# Tuning a nanobody against endoribonuclease L-PSP

The starting design is a 113-residue nanobody (VHH) that sits across helices, loops and a short stretch of strand on its target, endoribonuclease L-PSP from Pseudomonadota. None of these binders was made or tested: structures and binding effects alike are computed.

Target sequence: MNTIPLPQGNYRPAKRHADIIYTAGMTPRREGVLIQHGPVANDVPLSEYREAVMLACANAIAAAHSLLMPDEIVADVLSMTVFIASRSDFTAHAQLADYASDYLLERYGSAGIGARAAVGVISLPGSSPVEIQLVVAAGKASP

Starting design: QVQLQESGGGLVQAGGSLRLSCAASGNSSRLAVMGWYRQAPGKEREFVAAITLDGLTNYADSVKGRFTISRDNAKNTVYLQMNSLKPEDTAVYYCASLLGGYWGQGTQVTVSS

In silico complex, binder last:
Amino acid sequence: MNTIPLPQGNYRPAKRHADIIYTAGMTPRREGVLIQHGPVANDVPLSEYREAVMLACANAIAAAHSLLMPDEIVADVLSMTVFIASRSDFTAHAQLADYASDYLLERYGSAGIGARAAVGVISLPGSSPVEIQLVVAAGKASP
Amino acid sequence: QVQLQESGGGLVQAGGSLRLSCAASGNSSRLAVMGWYRQAPGKEREFVAAITLDGLTNYADSVKGRFTISRDNAKNTVYLQMNSLKPEDTAVYYCASLLGGYWGQGTQVTVSS
């Protein structure tokens, strides 16, 4: 993950105020292209969406990372909102969002686990199945 | 628990190159953000470079363009390629797990003029 995702409209990938960084909602794009399309289907195993959820989360982290000072890390993930394009009878929001939480836990430990909302929506840009927005705290690594 | 072991330090002439290695073992969740710091005699320890598990990098301004951090996740090893070395780069270089707060023992780099 060597580049931040390019904006798909008139907004910044992330914005910083003091040590807090807010990301745009990130979709699972690799080199500008969604790796998966269409709403999350009730009759498809959740694991089919795992890579897309992880990539959307990774894209949000990359956007936040781009605003760090040289001696800073993402010290804390304060908030994660997972938007899931789904049918009205989909009910596995938390389970799907756990793919992103597990991604953050692996990389940041307990600091990667913050407040979370996982919500269904009618549609997302470009027919994306998921979109993830983060709020993180930048901090200096402790010597 | 995490254990970090640096290697590759030594004496080098100004303008030369060295490659430091840091072998890491232990809990892999504590190795997600790895980096290098350095400390010259009588000075505070200072940040040199960091790299995330996904390959995102940061560098101190004083080394940008001359040093390259990289990692091999399969080997749990982090590298610091140091080019165009200056006497001012003389220091003990420490590998660190930035989220875990773990440090290696350090490796001496001495750049002669």

Residues are numbered sequentially along each chain, not by an antibody scheme.

The binder's CDR2 loop meets the target's helices. Its D54 forms a salt bridge with target R107 and a hydrogen bond with target Y103, while its L56 rests against target M1, A62 and H65. Binder L53 and, from CDR1, A32 also lean on target R107.

Binder N58 and the framework residue F47 meet the target loop around P70. In CDR3, L98 lies against target I73 and A141, and L99 against target I73 and Y108. The binder's framework W103 touches target P143.

## CDR1 and CDR2 at the target surface

The first mutant carries V33A, and the bottom line is poorer predicted binding than the starting design. Binder V33, in CDR1, only grazes target I73 and Y108, yet with alanine the binder cannot be placed reliably. The smaller side chain may leave a gap or give the loop less support.

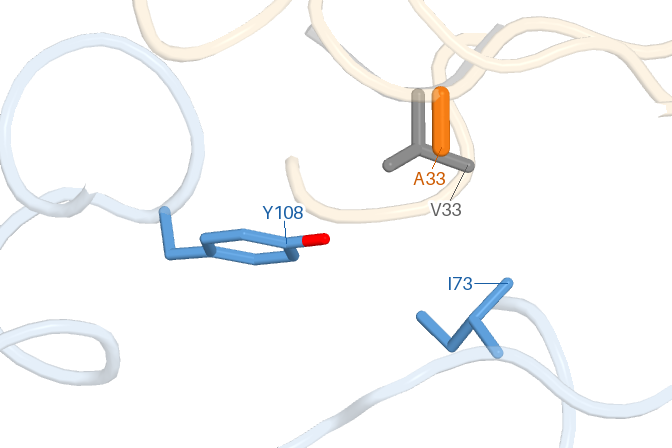
V33A beside target I73 and Y108, with the old side chain gray, the new one orange and target residues blue. Here and below, any dashes link polar atoms that lie close in one sampled model; the text follows the consensus of the predictions, so the two can differ.

The binder bearing D54F is predicted to fall far short of the best design so far, still the starting one. Phenylalanine can form neither the salt bridge to target R107 nor the hydrogen bond to target Y103, and no dependable pose emerges. An aromatic ring appears to be a poor replacement for these polar links.

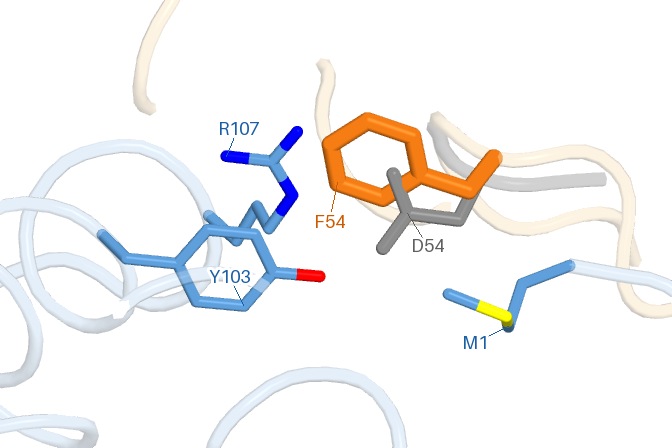
D54F laid onto the earlier design's pose, with target M1, Y103 and R107.

In the L56Q mutant, modelled recognition of the target is far poorer. Leucine at this CDR2 position lays a nonpolar surface against target M1, A62 and H65, whereas glutamine leaves the binding mode uncertain. Its amide probably costs more to remove from water than this patch can repay.

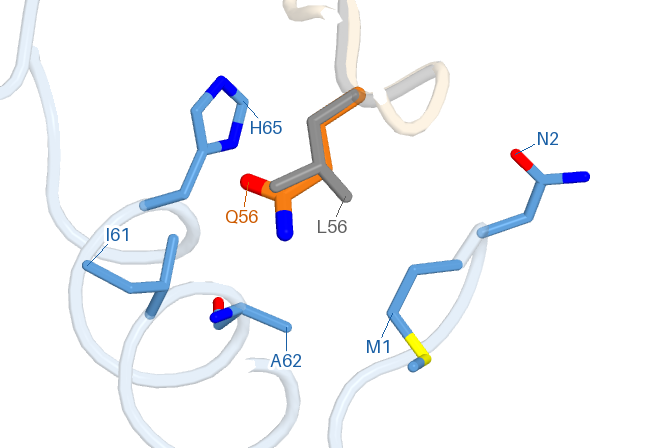
L56Q overlaid on the earlier pose, with target residues including M1, A62 and H65.

N58A yields a binder expected to grip the target far less firmly. Binder N58 rests on target P70 and hydrogen-bonds to the backbone of target E72. Alanine has less reach and no amide, which may be why no convincing complex forms.

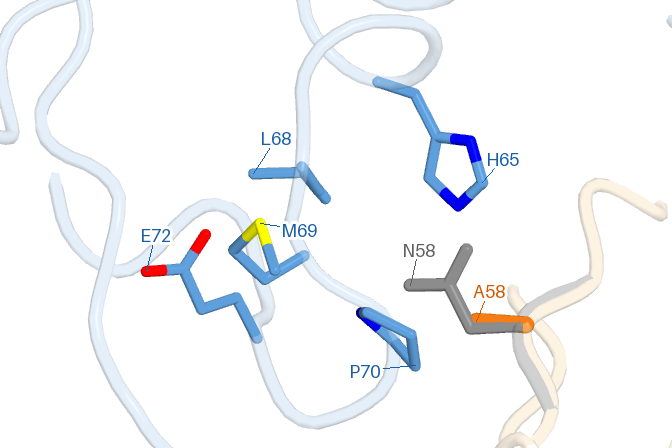
N58A overlaid on the earlier pose, near target H65, P70 and E72.

The binder is next changed by D54G, and a large predicted impairment follows. Glycine leaves no side chain to meet target Y103 and R107, and the pose is again unresolved. When both a bulky and a minimal replacement fare badly, the likely cause is the chemistry they both remove, here the carboxylate.

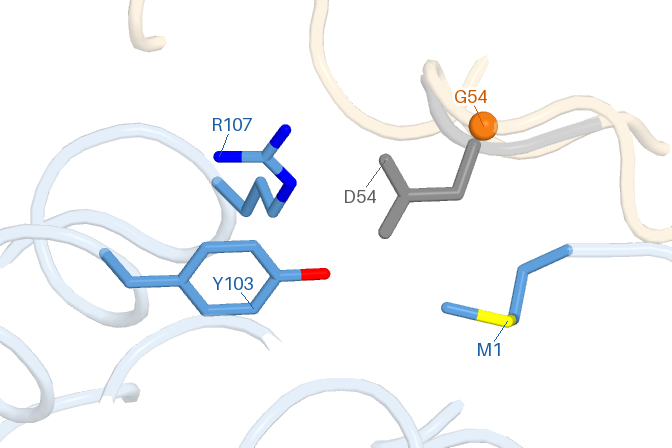
D54G overlaid on the earlier pose, with target M1, Y103 and R107.

It would seem that L56S leaves computed affinity far lower. Serine is small and polar, ill suited to covering target A62 and H65, and the mutant has no trustworthy placement. Together with glutamine, it suggests that this position needs hydrophobic bulk. The starting design remains the best so far.

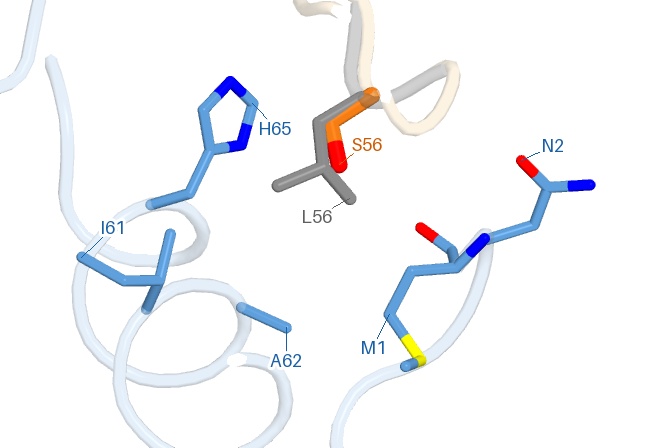
L56S overlaid on the earlier pose, near target M1, A62 and H65.

The bottom line on V33D is greatly improved predicted binding, and the substitution is carried forward. Where valine brushes target I73 and Y108, aspartate brushes only I73. Elsewhere, binder L98 gains a backbone-to-backbone hydrogen bond with target S142, while binder N58 loses its bond to target E72.

The local contacts do not explain so large a gain, though the distant changes suggest that the binder settles a little differently. Notice that the loss with alanine did not mean this position needs to be hydrophobic.

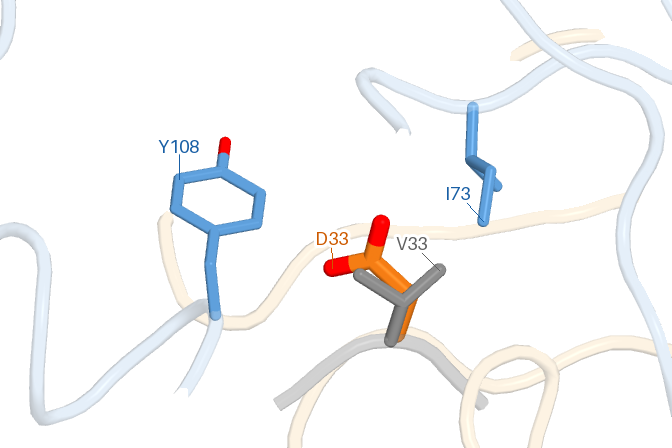
V33D with target I73 and Y108.

The binder bearing N58E is predicted to underperform the new best design by a wide margin. By now binder N58 simply rests on target P70, and with glutamate the complex cannot be modelled with confidence. The bond to target E72 is already gone, so it cannot explain this loss. Taken with alanine, the result suggests that asparagine's size and neutrality suit a target loop that carries the acidic D71 and E72.

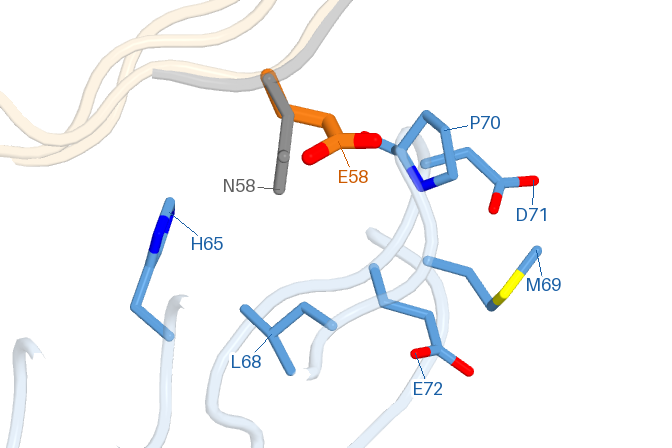
N58E overlaid on the earlier pose, near target P70, D71 and E72.

## The rim of the interface

In the R30D mutant, predicted recognition improves over the best design so far, and the substitution is kept. Neither arginine nor aspartate at this CDR1 position holds a lasting contact with the target, although binder L53 now also touches target E106. Reversing a charge could alter the loop's shape or its longer-range electrostatics, but no direct contact accounts for the gain.

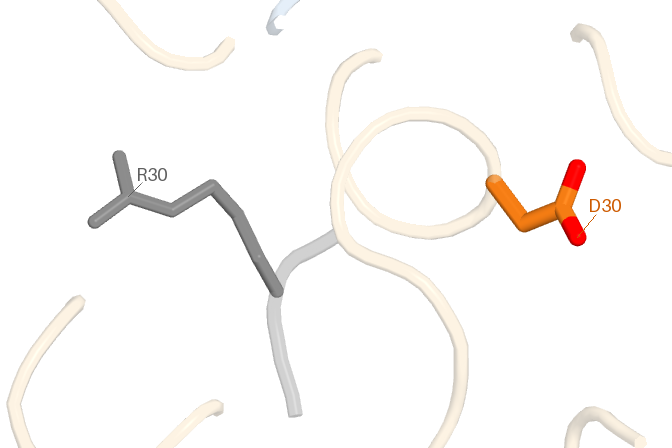
R30D with the old binder laid onto the new pose and no target residue near enough to draw.

G101I yields a binder modelled to hold the target far less firmly. Binder G101, in CDR3, just skims target P143, and isoleucine leaves no clear pose. Glycine fits tight spaces and allows backbone angles that a branched residue resists, so either crowding or loop strain could be responsible.

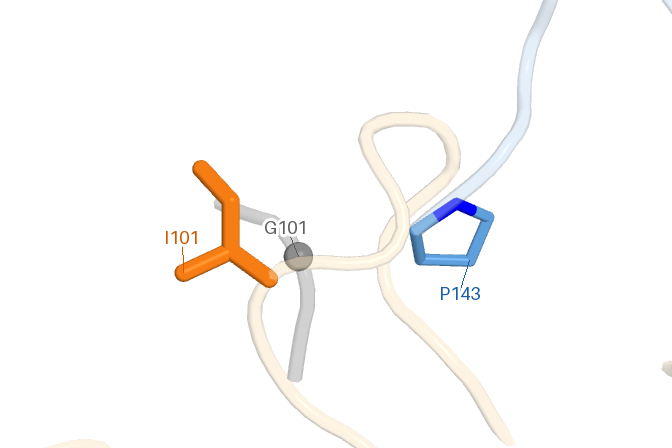
G101I overlaid on the earlier pose, with target P143.

Changing the binder by G55Q has about no net effect on predicted binding. Neither residue at this CDR2 position engages the target steadily. In CDR1, however, binder S28 and S29 gain hydrogen bonds to the backbone of target E106, and S29 settles against target Y108. Extra contacts in a model need not add up to a better design, and G55 stays.

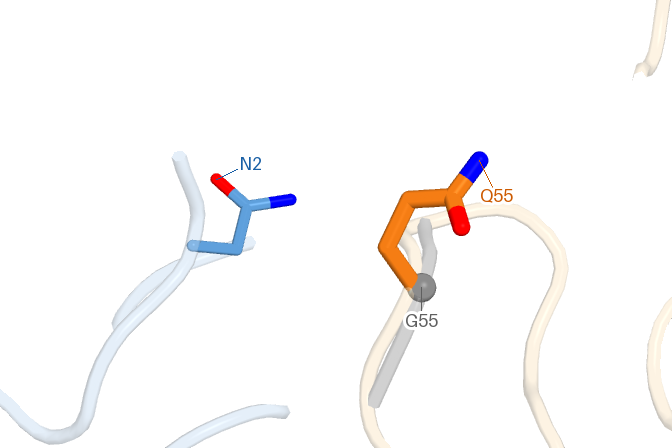
G55Q with target N2.

S28Y appears to leave computed affinity much lower. In the best design so far, binder S28 lightly touches target E106, whereas tyrosine finds no stable partner. Losing so faint a contact hardly explains the drop. Perhaps the large ring keeps CDR1 from lying close to the target helix.

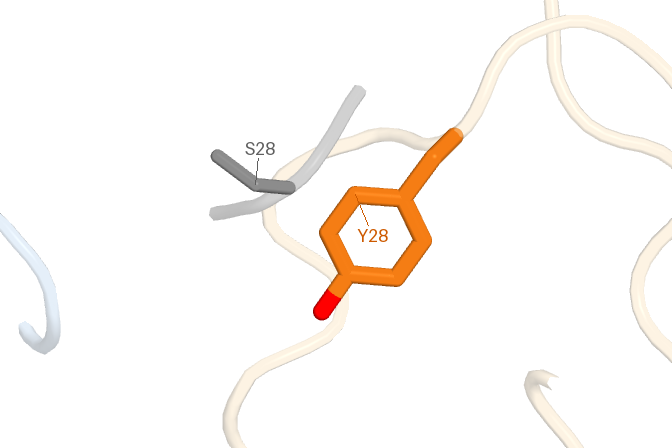
S28Y with the old binder laid onto the new pose and no target residue close enough to show.

## Around target R107 and Y108

For L99R, the bottom line is better predicted binding, and it joins V33D and R30D. At this stage binder L99, in CDR3, lies against target Y108. Arginine keeps that contact and adds a hydrogen bond to the backbone of target V74, in the strand. It plausibly suits this spot because its hydrocarbon stem can pack like leucine while its tip donates hydrogen bonds.

Binder S28 and S29 also bond to the backbone of target E106, and S29 meets target Y108, while binder L53 lets go of target E106. The same CDR1 contacts brought no net gain with G55Q, so arginine's own bond is the likelier explanation.

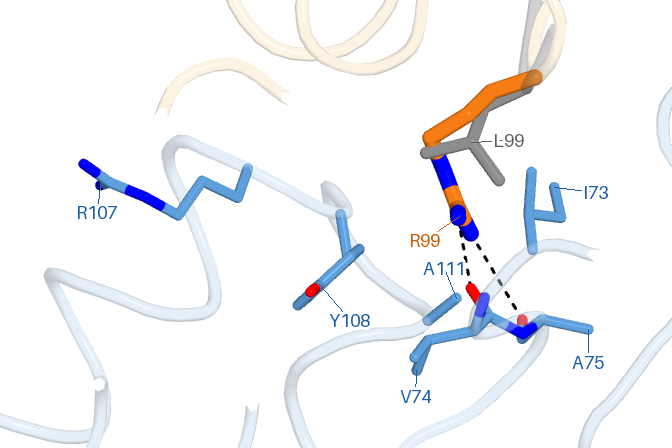
L99R with target residues including I73, V74 and Y108.

The binder bearing L53V is expected to perform much like the best design so far. Valine at this CDR2 position leans on target R107 as leucine does, so the shorter nonpolar side chain seems sufficient. With no clear gain, L53 is retained.

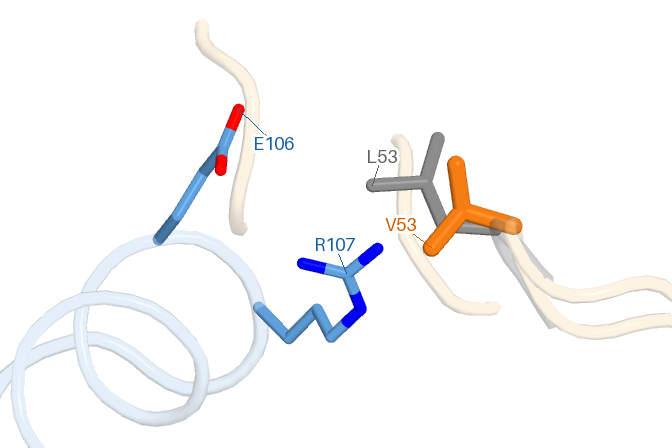
L53V with target E106 and R107.

In the A32I mutant, predicted recognition is poorer than in the best design so far. Isoleucine still touches target R107, but binder S28 and S29 lose their bonds to target E106, and S29 leaves target Y108. The added bulk may prop CDR1 away from the helix, so A32 stays.

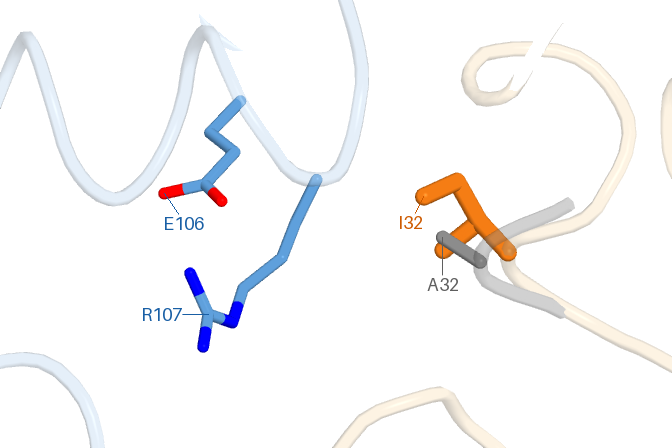
A32I with target E106 and R107.

## The interface as a whole

The best design overall combines R30D, V33D and L99R. It is predicted to bind far better than the starting design, and its interface is modelled with confidence.

Final design: QVQLQESGGGLVQAGGSLRLSCAASGNSSDLADMGWYRQAPGKEREFVAAITLDGLTNYADSVKGRFTISRDNAKNTVYLQMNSLKPEDTAVYYCASLRGGYWGQGTQVTVSS

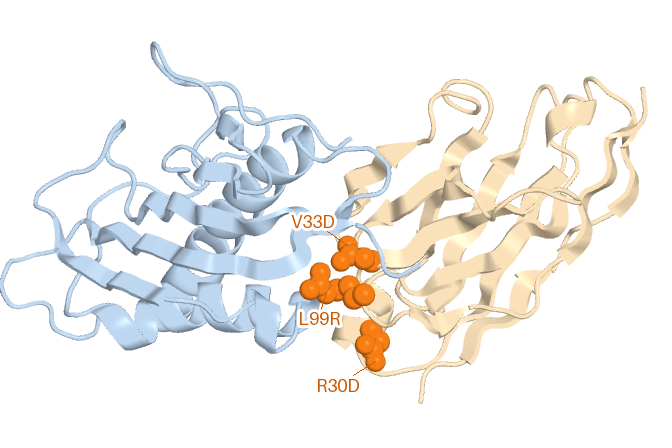
The whole final complex, with the target pale blue, the binder pale orange and the side chains changed by R30D, V33D and L99R as orange spheres.

Against the target's helices, the predictions favor aspartate at binder position 54 to pair with target Y103 and R107, and hydrophobic leucine at 56 to cover target A62 and H65. Beside target R107, they favor small alanine at binder position 32 and accept leucine or valine at 53. Binder S28 and S29 lie close enough to bond to the backbone of target E106.

Along the strand and loops, they favor binder N58 against target P70, binder D33 against target I73, and binder R99 reaching from target Y108 to the backbone of V74. Aspartate is also preferred over arginine at binder position 30, despite making no steady contact. Binder F47, L98 and W103 complete the interface, though no substitution probes them.

The predictions argue against removing the carboxylate at binder position 54, making 56 polar, shrinking 33 or 58 to alanine, placing glutamate at 58, or putting bulky side chains at 28, 32 or 101.